The target is a bacterial restriction endonuclease subunit S, or possibly one domain of it: MQTIPLGKKFHPKRGRSLQARDMICGDTPVISGGLKPAGFHNEANTTAPVITISASGANAGFVSVWGEPVWSADSSYIDSTITKYVYTYYLFLKNKQKEIYDMQTGSGQPHIYPKHIELLEIVDLSDCEFDDFEQMVRPLFDMIHENKKQIDYLSKIRDLLLPKLISGEIKI

The starting design is a minibinder of 74 residues: DDDDDDDDDRLLESFLLALADVFIEYAAETGMSVGEAFQAILRSLAQSDDPNAQRLYRLLSSPRMQRIFEQYRQ

Here is the predicted structure of the unmutated complex.
């Protein structure tokens, strides 16, 4: 199986720092060095779908994918403006999660940046093959995203109704 | 051509392993068991009009995918 460095296909971008004090109320996840969003903001610097790779901290190199725009802060990103095959590349990068973490621990560099990701060897597929894989897996990722949105929506409905049920404004 | 077949099998297996990890993460994020998450997605794919959803359904229903999930039960 032929491989090439990822950097021969495209270049991941570095995010832009966003401190907690500068976040404005909104629903856009802010992606930094942790395993979960650092917070939420009212705008994004990426276009969905988007891969994020945490840049620093104990979990530097953690690979995530998002079916919605996010603000990439202390993370690198590969979004749909960079490649048409985001979900396919996510699956390849997910297979390399251990290797990505090992760059953090074996290099004396405590951070993971676009230049590290560009060195990863990925399978060298044709554009037709990438497109075929992307089309095949998109329904799965769309379903996952929609279900998470449904869970978020139901949680918001609960939060609106629960005070009213407690106060007696709405009766069961 | 045997070498090409071995490379195609290795690519498919790595792809299916990554898909299995996606289901495991999804189950954890939603509070479902892995089996429940997998079956819910399979049902939705089976009911979809999208030919790509039908292709994915057949891939995920395959004995190869079942063997991969059994590795993750452990």
């Amino acid at each position: 199986m032929q491989t090439i460095p990822l950097g021969k296909k495209f270049h991941p971008k570095r995010g832009r720092s966003l401190q907690a004090r500068d976040m404005i109320c909104g629903d856009t996840p802010v992606i930094s060095g942790g395993l979960k969003p650092a917070g939420f903001h009212n705008e994004a610097n990426t276009t969905a779908p988007v891969i994020t790779i945490s840049a620093s901290g104990a979990n530097a190199g953690f690979v995530s994918v998002w079916g919605e725009p996010v603000w990439s802060a202390d993370s690198s990103y590969i979004d749909s403006t960079i490649t048409k095959y985001v979900y396919t590349y996510y699956l390849f990068l997910k297979n390399k999660q251990k290797e990505i973490y090992d760059m953090q621990t074996g290099s004396g560099q405590p951070h993971i940046y676009p230049k590290h990701i560009e060195l990863l060897e990925i399978v060298d597929l044709s554009d037709c093959e990438f497109d075929d894989f992307e089309q095949m897996v998109r329904p799965l990722f769309d379903m996952i995203h929609e279900n998470k949105k449904q869970i978020d929506y139901l949680s918001k409905i609960r939060d609106l109704l629960l005070p009213k049920l407690i106060s007696g404004e709405i009766k069961i | 051509d045997d070498d090409d077949d071995d490379d195609d099998d290795r690519l498919l297996e790595s792809f299916l392993l990554a898909l299995a990890d996606v289901f495991i993460e999804y189950a954890a994020e939603t509070g479902m068991s892995v089996g429940e998450a997998f079956q819910a997605i399979l049902r939705s794919l089976a009911q979809s009009d999208d030919p790509n959803a039908q292709r994915l359904y057949r891939l995920l229903s395959s004995p190869r995918m079942q063997r991969i999930f059994e590795q993750y039960r452990q």

The site is mostly helical. On the target, a hydrophobic strip runs from Phe133 through Met136, Leu140 and Met143 to Ile144, with Leu91 and Phe92 alongside and polar residues such as Lys94, Asn95 and Lys148 at the margins. The binder lays its first helix along this surface, and its second and third helices add contacts on the strip.

All structures and outcomes here are computed rather than measured, with the effect of each change inferred from how a model rates the predicted interface. Each variant is compared with the parent sequence, the best design so far. Changed residues always belong to the binder, and the residues they touch belong to the target.

## Variant 1: positions 7, 19 and 22

The first helix receives phenylalanine in place of Asp7, isoleucine in place of Leu19 and threonine in place of Val22. Asp7 hydrogen-bonds to the backbone of target Met1, Leu19 rests on Leu91, and Val22 on Phe141.

The predicted effect is positive, and this becomes the parent sequence. Phe7 lies against Met1 and Val123, Ile19 reaches Leu140 as well as Leu91, and Thr22 makes only glancing contacts. Added nonpolar packing may outweigh the losses, which include a hydrogen bond from binder Glu25 to target Tyr90, but no single change can be credited.

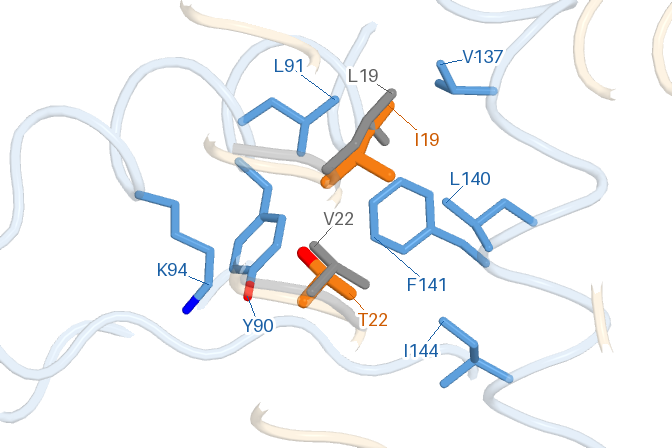
Threonine in place of Val22 and isoleucine in place of Leu19, with old side chains gray, new ones orange, and target residues including Leu91, Leu140 and Phe141 blue. Throughout, dashed lines are the polar contacts of just the one model drawn; the text goes by what most predictions agree on, which may be fewer bonds.

## Variant 2: positions 11, 30 and 55

Lysine goes in place of Leu11, Thr30 and Arg55. Leu11 sits against target Phe92 and Val123, Thr30 touches Ile151, and Arg55 lies on Met136 while forming a salt bridge with Asp132.

Predicted affinity is far lower. Lys11 pairs with Glu129 and hydrogen-bonds to the Asp124 backbone but leaves Phe92. Lys30 finds no steady partner, and Lys55 lacks the salt bridge. The new polar contacts probably do not repay the cost of placing a charge among hydrophobic residues.

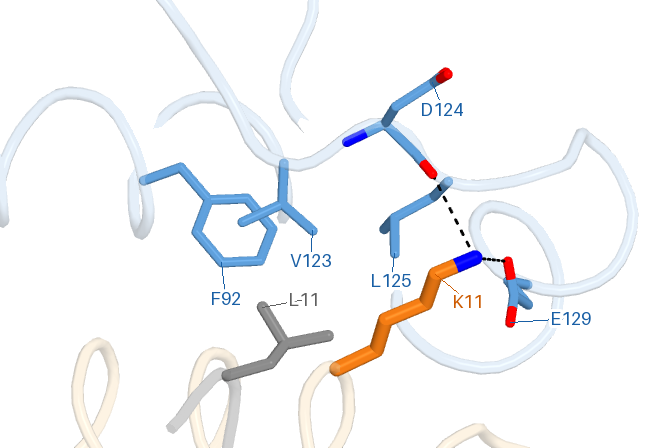
Lysine in place of Leu11, near target Phe92, Val123 and Glu129.

## Variant 3: positions 15, 25 and 30

This variant has tyrosine in place of Phe15, aspartate in place of Glu25 and lysine in place of Thr30. Phe15 contacts target Thr88, Leu91, Phe92 and Phe133, Glu25 pairs with Lys94, and Thr30 meets Ile151.

It is a better predicted binder, and all three changes pass into the parent sequence. Tyr15 lies against Leu91, Phe92 and Asn95, while Asp25 keeps the salt bridge and adds Phe62. Lys30 now runs along Lys148 and Ile151 to pair with Asp152. Tyrosine and lysine each combine a nonpolar body with a polar tip, which may suit these margins, although the contributions are not separated.

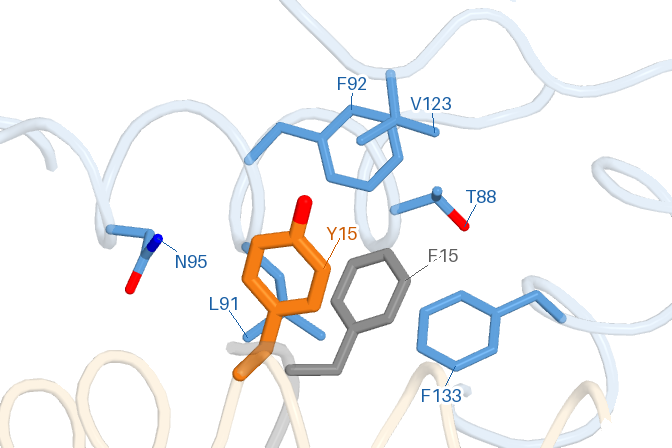
Tyrosine in place of Phe15, beside target Leu91, Phe92 and Asn95.

## Variant 4: positions 11, 14 and 17

The changes are lysine in place of Leu11, proline in place of Ser14 and arginine in place of Leu17. Leu11 now contacts target Met1, Leu125 and Phe133, and the other two only graze Asn95.

The combination is predicted to weaken binding and is not kept. Lys11 again pairs with Glu129 and gives up an aromatic neighbour, this time Phe133, which suggests that leucine suits the spot better. Arg17 adds little. Pro14 contacts Asn95, but proline lacks a backbone amide hydrogen and may strain the helix.

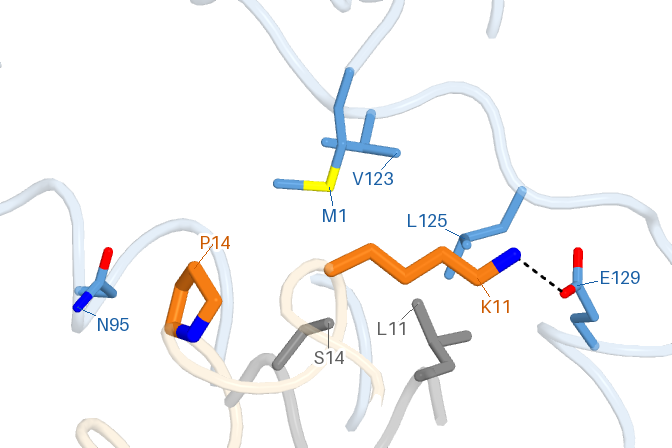
Lysine in place of Leu11 and proline in place of Ser14 near target Glu129 and Asn95, with the old binder laid onto the new pose.

## Variant 5: positions 2, 11 and 26

Asparagine stands in place of Asp2, lysine in place of Leu11 and phenylalanine in place of Tyr26. Asp2 has no steady partner, Leu11 touches target Met1, Leu125 and Phe133, and Tyr26 lies across Ile144, Asn147 and Lys148.

The predicted effect is strongly negative, and the binder cannot be placed reliably, so no new contacts can be read. Lys11 is a suspect, given its earlier appearances, but the missing tyrosine hydroxyl may also matter.

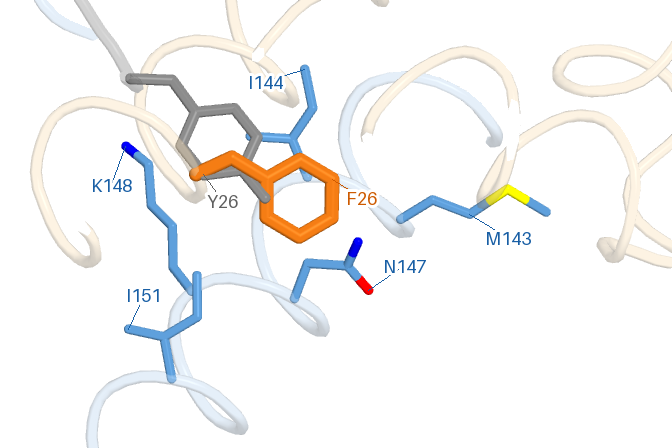
Phenylalanine in place of Tyr26, overlaid on the parent pose near target Ile144, Asn147 and Lys148.

## Variant 6: positions 10, 18 and 26

Phenylalanine in place of Tyr26 returns, with proline in place of Arg10 and glycine in place of Ala18. Tyr26 has the same partners, Arg10 has no lasting contact, and Ala18 sits against target Lys94 and Asn95.

This is a much poorer predicted binder, with no dependable pose. Proline and glycine both tend to destabilize helices, so damage to the main binding helix is as plausible a cause as the lost hydroxyl.

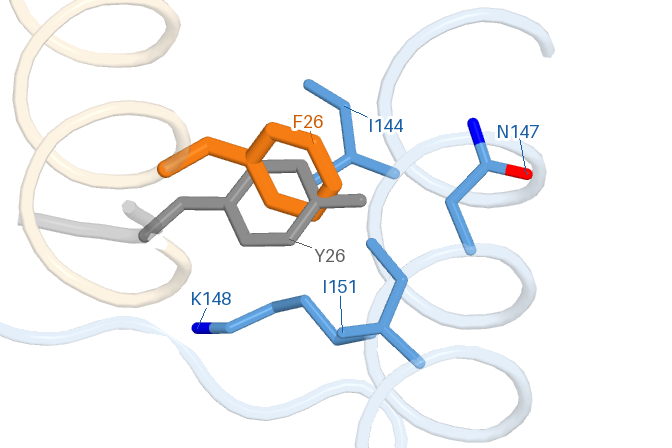
Phenylalanine in place of Tyr26, with target Ile144, Asn147, Lys148 and Ile151.

## Variant 7: positions 19, 30 and 55

Here valine is in place of Ile19, arginine in place of Lys30 and methionine in place of Arg55. Ile19 touches target Leu140, Lys30 pairs with Asp152, and Arg55 leans on Met136.

Predicted affinity is much lower, and the binding geometry is uncertain. Valine may be too short to reach Leu140, but there are no contacts to explain so large a fall.

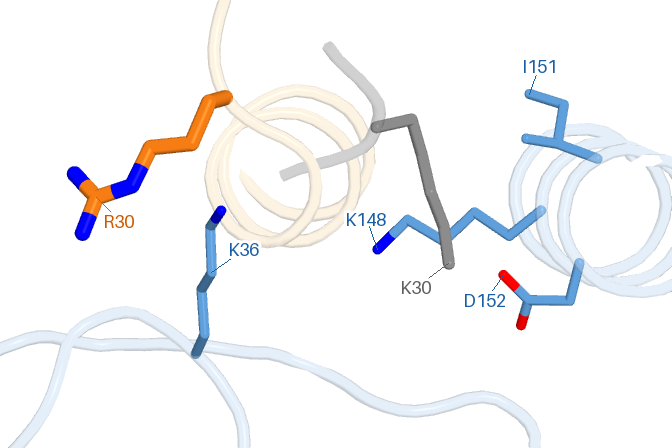
Arginine in place of Lys30, overlaid on the parent pose near target Lys148, Ile151 and Asp152.

## Variant 8: positions 8, 30 and 55

The binder takes glutamine in place of Asp8, valine in place of Lys30 and lysine in place of Arg55. Asp8 sits near the like charge of target Asp132 and, like Arg55, touches Met136. Lys30 bridges to Asp152.

Predicted affinity is essentially unchanged, and the parent sequence stays. Gln8 removes the like-charge pairing and hydrogen-bonds to the Phe133 backbone. Val30 keeps the packing against Lys148 and Ile151 without the salt bridge, and Lys55 still meets Met136. Gain and loss may cancel, or each may be small.

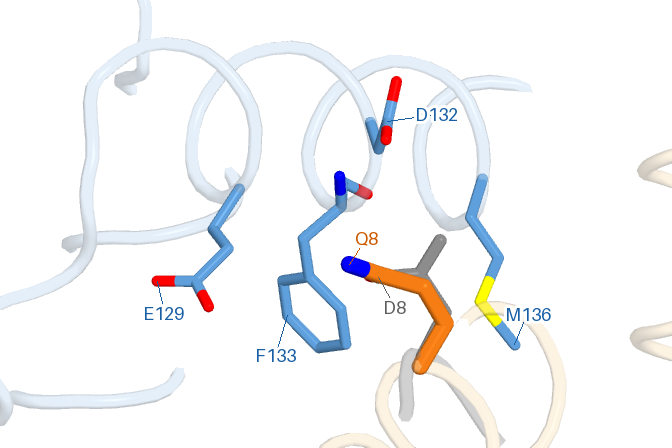
Glutamine in place of Asp8, beside target Asp132, Phe133 and Met136.

## Variant 9: positions 12, 21 and 26

This sequence carries phenylalanine in place of Leu12, glutamate in place of Asp21 and arginine in place of Tyr26. Leu12 fits against target Phe133 and Met136, Asp21 touches Lys94, and Tyr26 covers Ile144, Asn147 and Lys148.

The changes are predicted to weaken binding greatly, and no trustworthy pose emerges. A ring may crowd the space that Leu12 fills, and Arg26 would bring a positive charge close to Lys148.

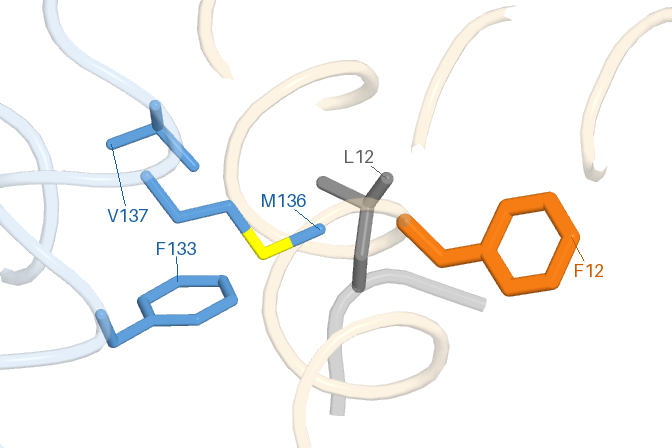
Phenylalanine in place of Leu12, overlaid on the parent pose near target Phe133, Met136 and Val137.

## Variant 10: positions 7, 15 and 25

Glutamine appears in place of Phe7, phenylalanine in place of Tyr15 and tyrosine in place of Asp25. Phe7 contacts target Met1, Leu125 and Glu129, Tyr15 meets Leu91, Phe92 and Asn95, and Asp25 pairs with Lys94.

The predicted effect is sharply negative, leaving the binder's position unresolved. Phe15 is compatible with the earlier poses, so suspicion falls more on losing the Phe7 ring or the salt bridge.

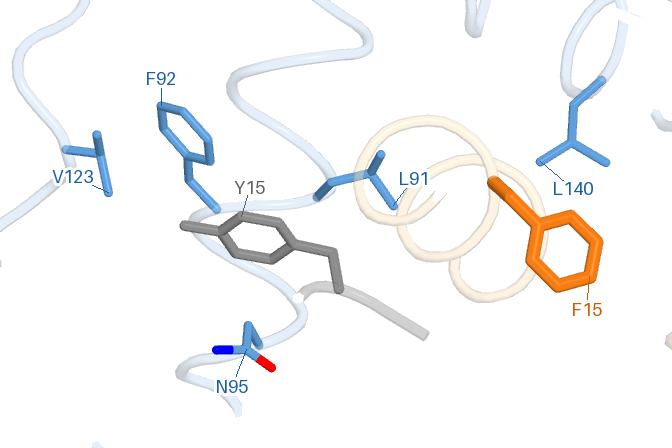
Phenylalanine in place of Tyr15, overlaid on the parent pose near target Leu91, Phe92 and Asn95.

## Variant 11: positions 18, 23 and 25

The changes are valine in place of both Ala18 and Asp25, and tryptophan in place of Phe23. Ala18 adjoins target Lys94 and Asn95, Asp25 meets Phe62 and Lys94, and Phe23 covers Leu140 and Ile144.

The result is a far poorer predicted binder. It adopts a different pose, with Trp23 against Leu125, Glu129 and Phe133, Val25 just brushing Met1, and Val18 without a steady partner. Extra bulk and a lost salt bridge probably disfavor the original fit.

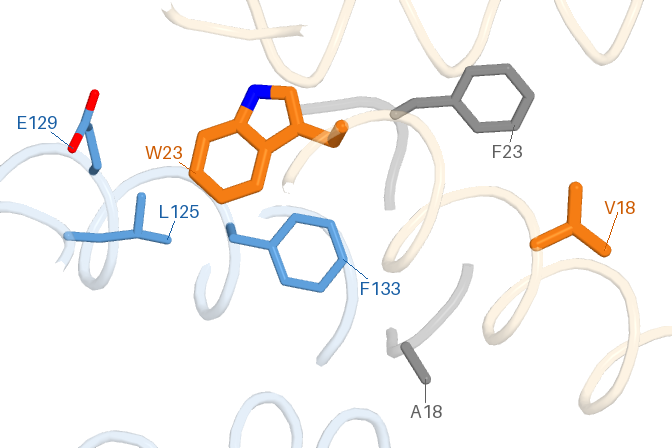
Tryptophan in place of Phe23 and valine in place of Ala18, with target Leu125, Glu129 and Phe133 and the old binder laid onto the new pose.

## Variant 12: positions 32, 40 and 60

Outside the first helix, arginine goes in place of Met32, lysine in place of Ala40 and phenylalanine in place of Leu60. Met32 and Ala40 lightly touch target Ile151 and Asn147 respectively, and Leu60 rests on Leu140.

Predicted affinity is far lower, with no reliable placement. The new charges and larger ring may upset packing among the binder's own helices, though the contacts cannot show this.

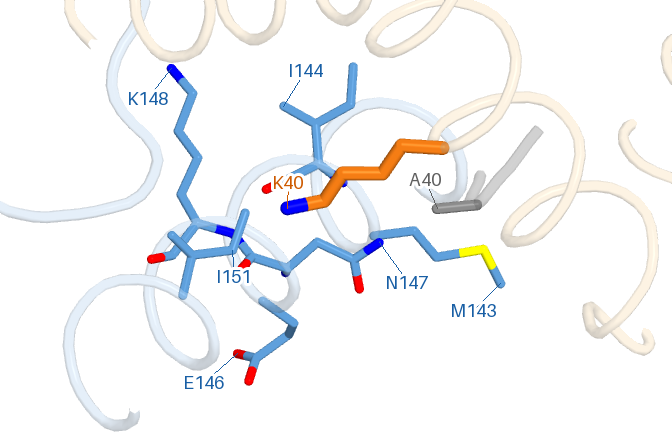
Lysine in place of Ala40, overlaid on the parent pose near target Met143, Glu146 and Asn147.

## Variant 13: positions 8, 15 and 26

This variant combines glutamine in place of Asp8, phenylalanine in place of Tyr15 and glutamate in place of Tyr26. Asp8 lies by target Asp132 and Met136, Tyr15 by Leu91, Phe92 and Asn95, and Tyr26 by Ile144, Asn147 and Lys148.

The predicted effect is negative. Gln8 repeats its backbone hydrogen bond, and Phe15 keeps the tyrosine's partners while adding Phe133. Glu26, however, retains only Lys148, making the lost ring at position 26 the likeliest cause.

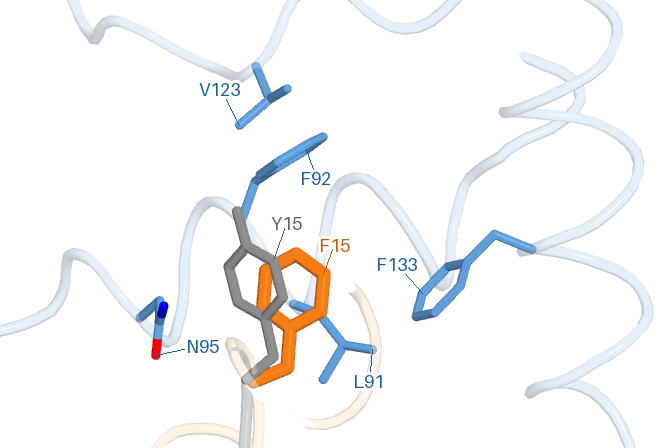
Phenylalanine in place of Tyr15, among target Leu91, Phe92, Asn95 and Phe133.

## Variant 14: positions 15, 50 and 60

Valine stands in place of Tyr15, tryptophan in place of Asp50 and tyrosine in place of Leu60. Tyr15 covers the target patch around Phe92, Asp50 grazes Pro139 from a loop, and Leu60 meets Leu140.

Together they are predicted to weaken binding severely, and the pose is in doubt. Valine probably cannot fill a ring's space, while Tyr60 may be too large or polar beside Leu140.

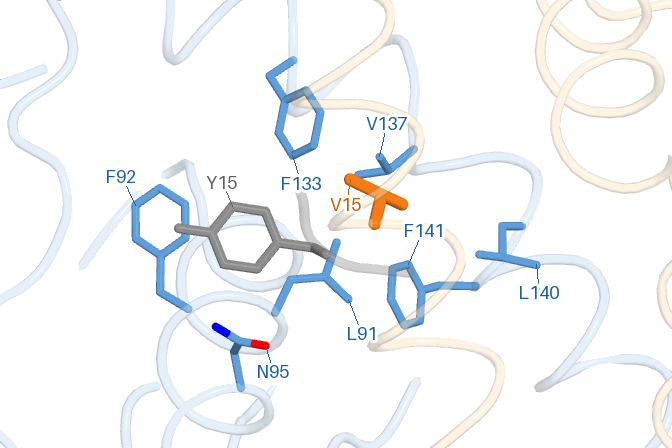
Valine in place of Tyr15, overlaid on the parent pose near target Leu91, Phe92 and Asn95.

## Variant 15: positions 14, 40 and 45

The binder receives glycine in place of Ser14, arginine in place of Ala40 and tryptophan in place of Leu45. Ser14 skims target Asn95, Ala40 skims Asn147, and Leu45 lies against Met143.

It is a much poorer predicted binder and has no settled position. Two bulky residues may crowd the second helix, and glycine may loosen the first.

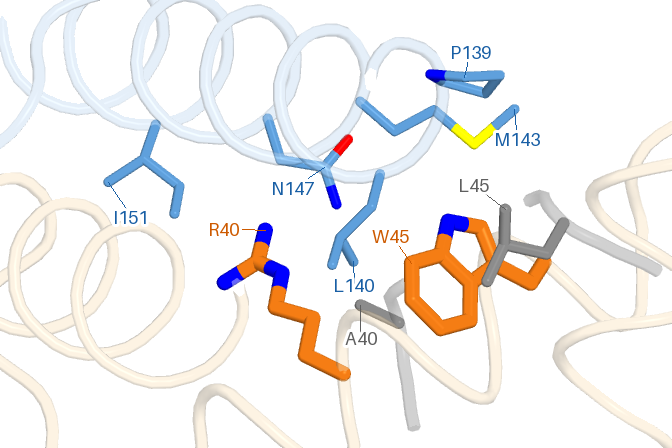
Tryptophan in place of Leu45 and arginine in place of Ala40, overlaid on the parent pose near target Met143 and Asn147.

## Variant 16: positions 15, 40 and 56

Here threonine is in place of Tyr15, valine in place of Ala40 and arginine in place of Leu56. Tyr15 contacts target Leu91, Phe92 and Asn95, Ala40 scarcely reaches Asn147, and Leu56 nestles among Met136, Pro139 and Leu140.

The predicted effect is large and negative. The binder shifts to another pose in which none of the new residues holds a steady contact. A charge facing the hydrophobic strip and the missing ring are both plausible causes.

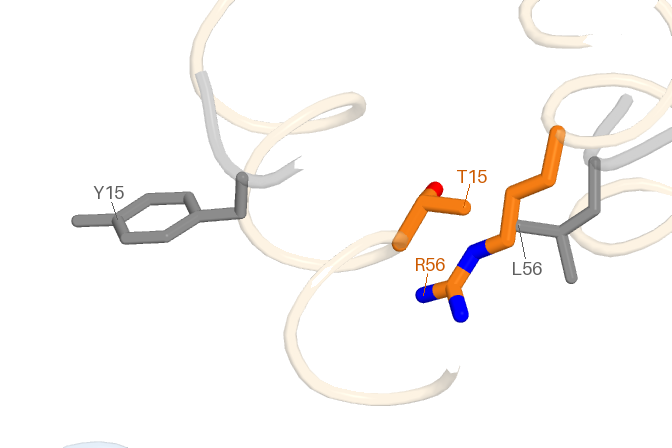
Threonine in place of Tyr15 and arginine in place of Leu56, with the old binder laid onto the new pose and no target residue near enough to draw.

## Variant 17: positions 18, 26 and 59

The sequence has tyrosine in place of Ala18, isoleucine in place of Tyr26 and phenylalanine in place of Leu59. Ala18 faces target Lys94 and Asn95, Tyr26 spans Ile144, Asn147 and Lys148, and Leu59 brushes Met136.

Predicted affinity is much lower, and the complex is poorly defined. Position 18 may lack room for a ring, and branched isoleucine may not reproduce the flat face of Tyr26.

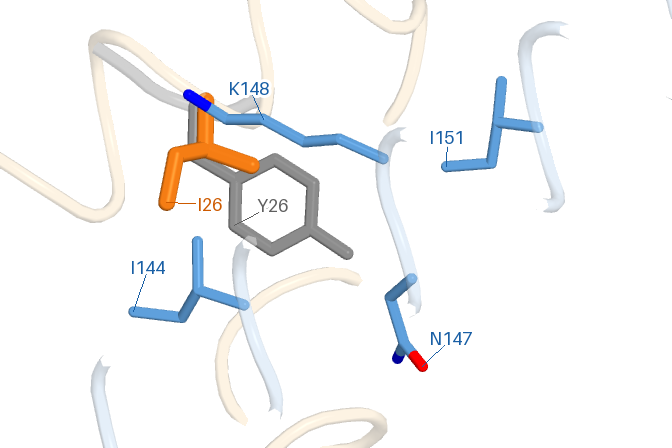
Isoleucine in place of Tyr26, overlaid on the parent pose near target Ile144, Asn147 and Lys148.

## Variant 18: positions 8, 29 and 44

Asparagine goes in place of Asp8, isoleucine in place of Glu29 and aspartate in place of Ser44. Asp8 neighbours target Asp132 and Met136, Glu29 forms a salt bridge with Lys148, and Ser44 touches Met143.

These changes are predicted to weaken binding markedly, and no credible pose remains. Isoleucine cannot keep the salt bridge, and Asp44 would set a charge against methionine; either could be responsible.

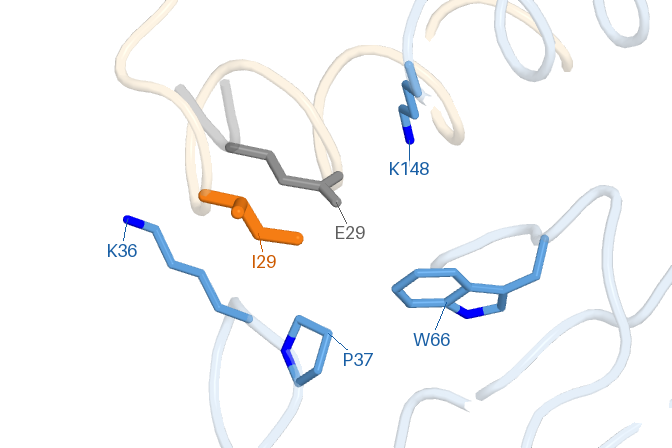
Isoleucine in place of Glu29, overlaid on the parent pose near target Lys36, Trp66 and Lys148.

## The resulting design

The best design is variant 3, a far better predicted binder than the start, with a confidently modelled interface: DDDDDDFDDRLLESYLLAIADTFIDYAAEKGMSVGEAFQAILRSLAQSDDPNAQRLYRLLSSPRMQRIFEQYRQ

It carries Phe7, Ile19 and Thr22 from variant 1, together with Tyr15, Asp25 and Lys30.

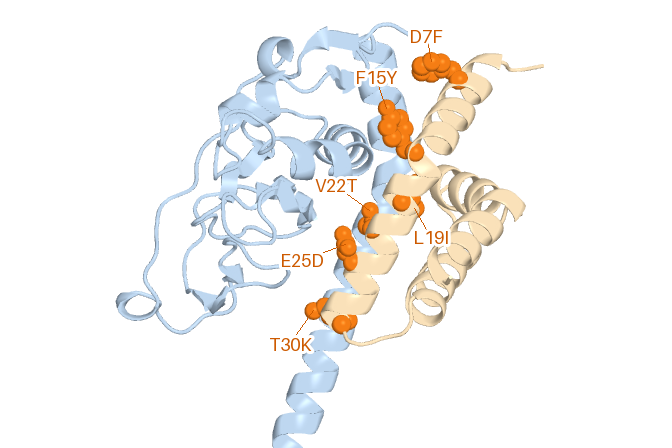
The whole complex, with the target pale blue, the binder pale orange, and side chains that differ from the start as orange spheres.

## What the target wants

The predictions favor an intact first helix with a nonpolar face. Binder Phe7, Leu11 and Leu12 cover the target around Met1, Leu125 and Phe133, while Ile19 and Phe23 cover the Leu140 region. From the binder's other helices, aliphatic Ile41, Leu45, Leu56 and Leu60 add cover over the hydrophobic strip.

At the margins, the predictions favor tyrosine at binder positions 15 and 26, where nonpolar target surface meets an asparagine, and a small alanine at 18. Binder Thr22 offers a hydrogen bond to target Tyr90, and acidic residues at 25 and 29 pair with target Lys94 and Lys148. Binder positions 8, 30 and 55 allow some latitude, and the salt bridge to target Asp152 appears dispensable in at least one combination.

The predictions disfavor charge at binder positions 11, 44 and 56, loss of the rings at 7, 15 and 26, added bulk at 18, 23, 40 and 60, and proline or glycine in the first helix. Because the changes come in groups, each of these preferences is an inference from combinations.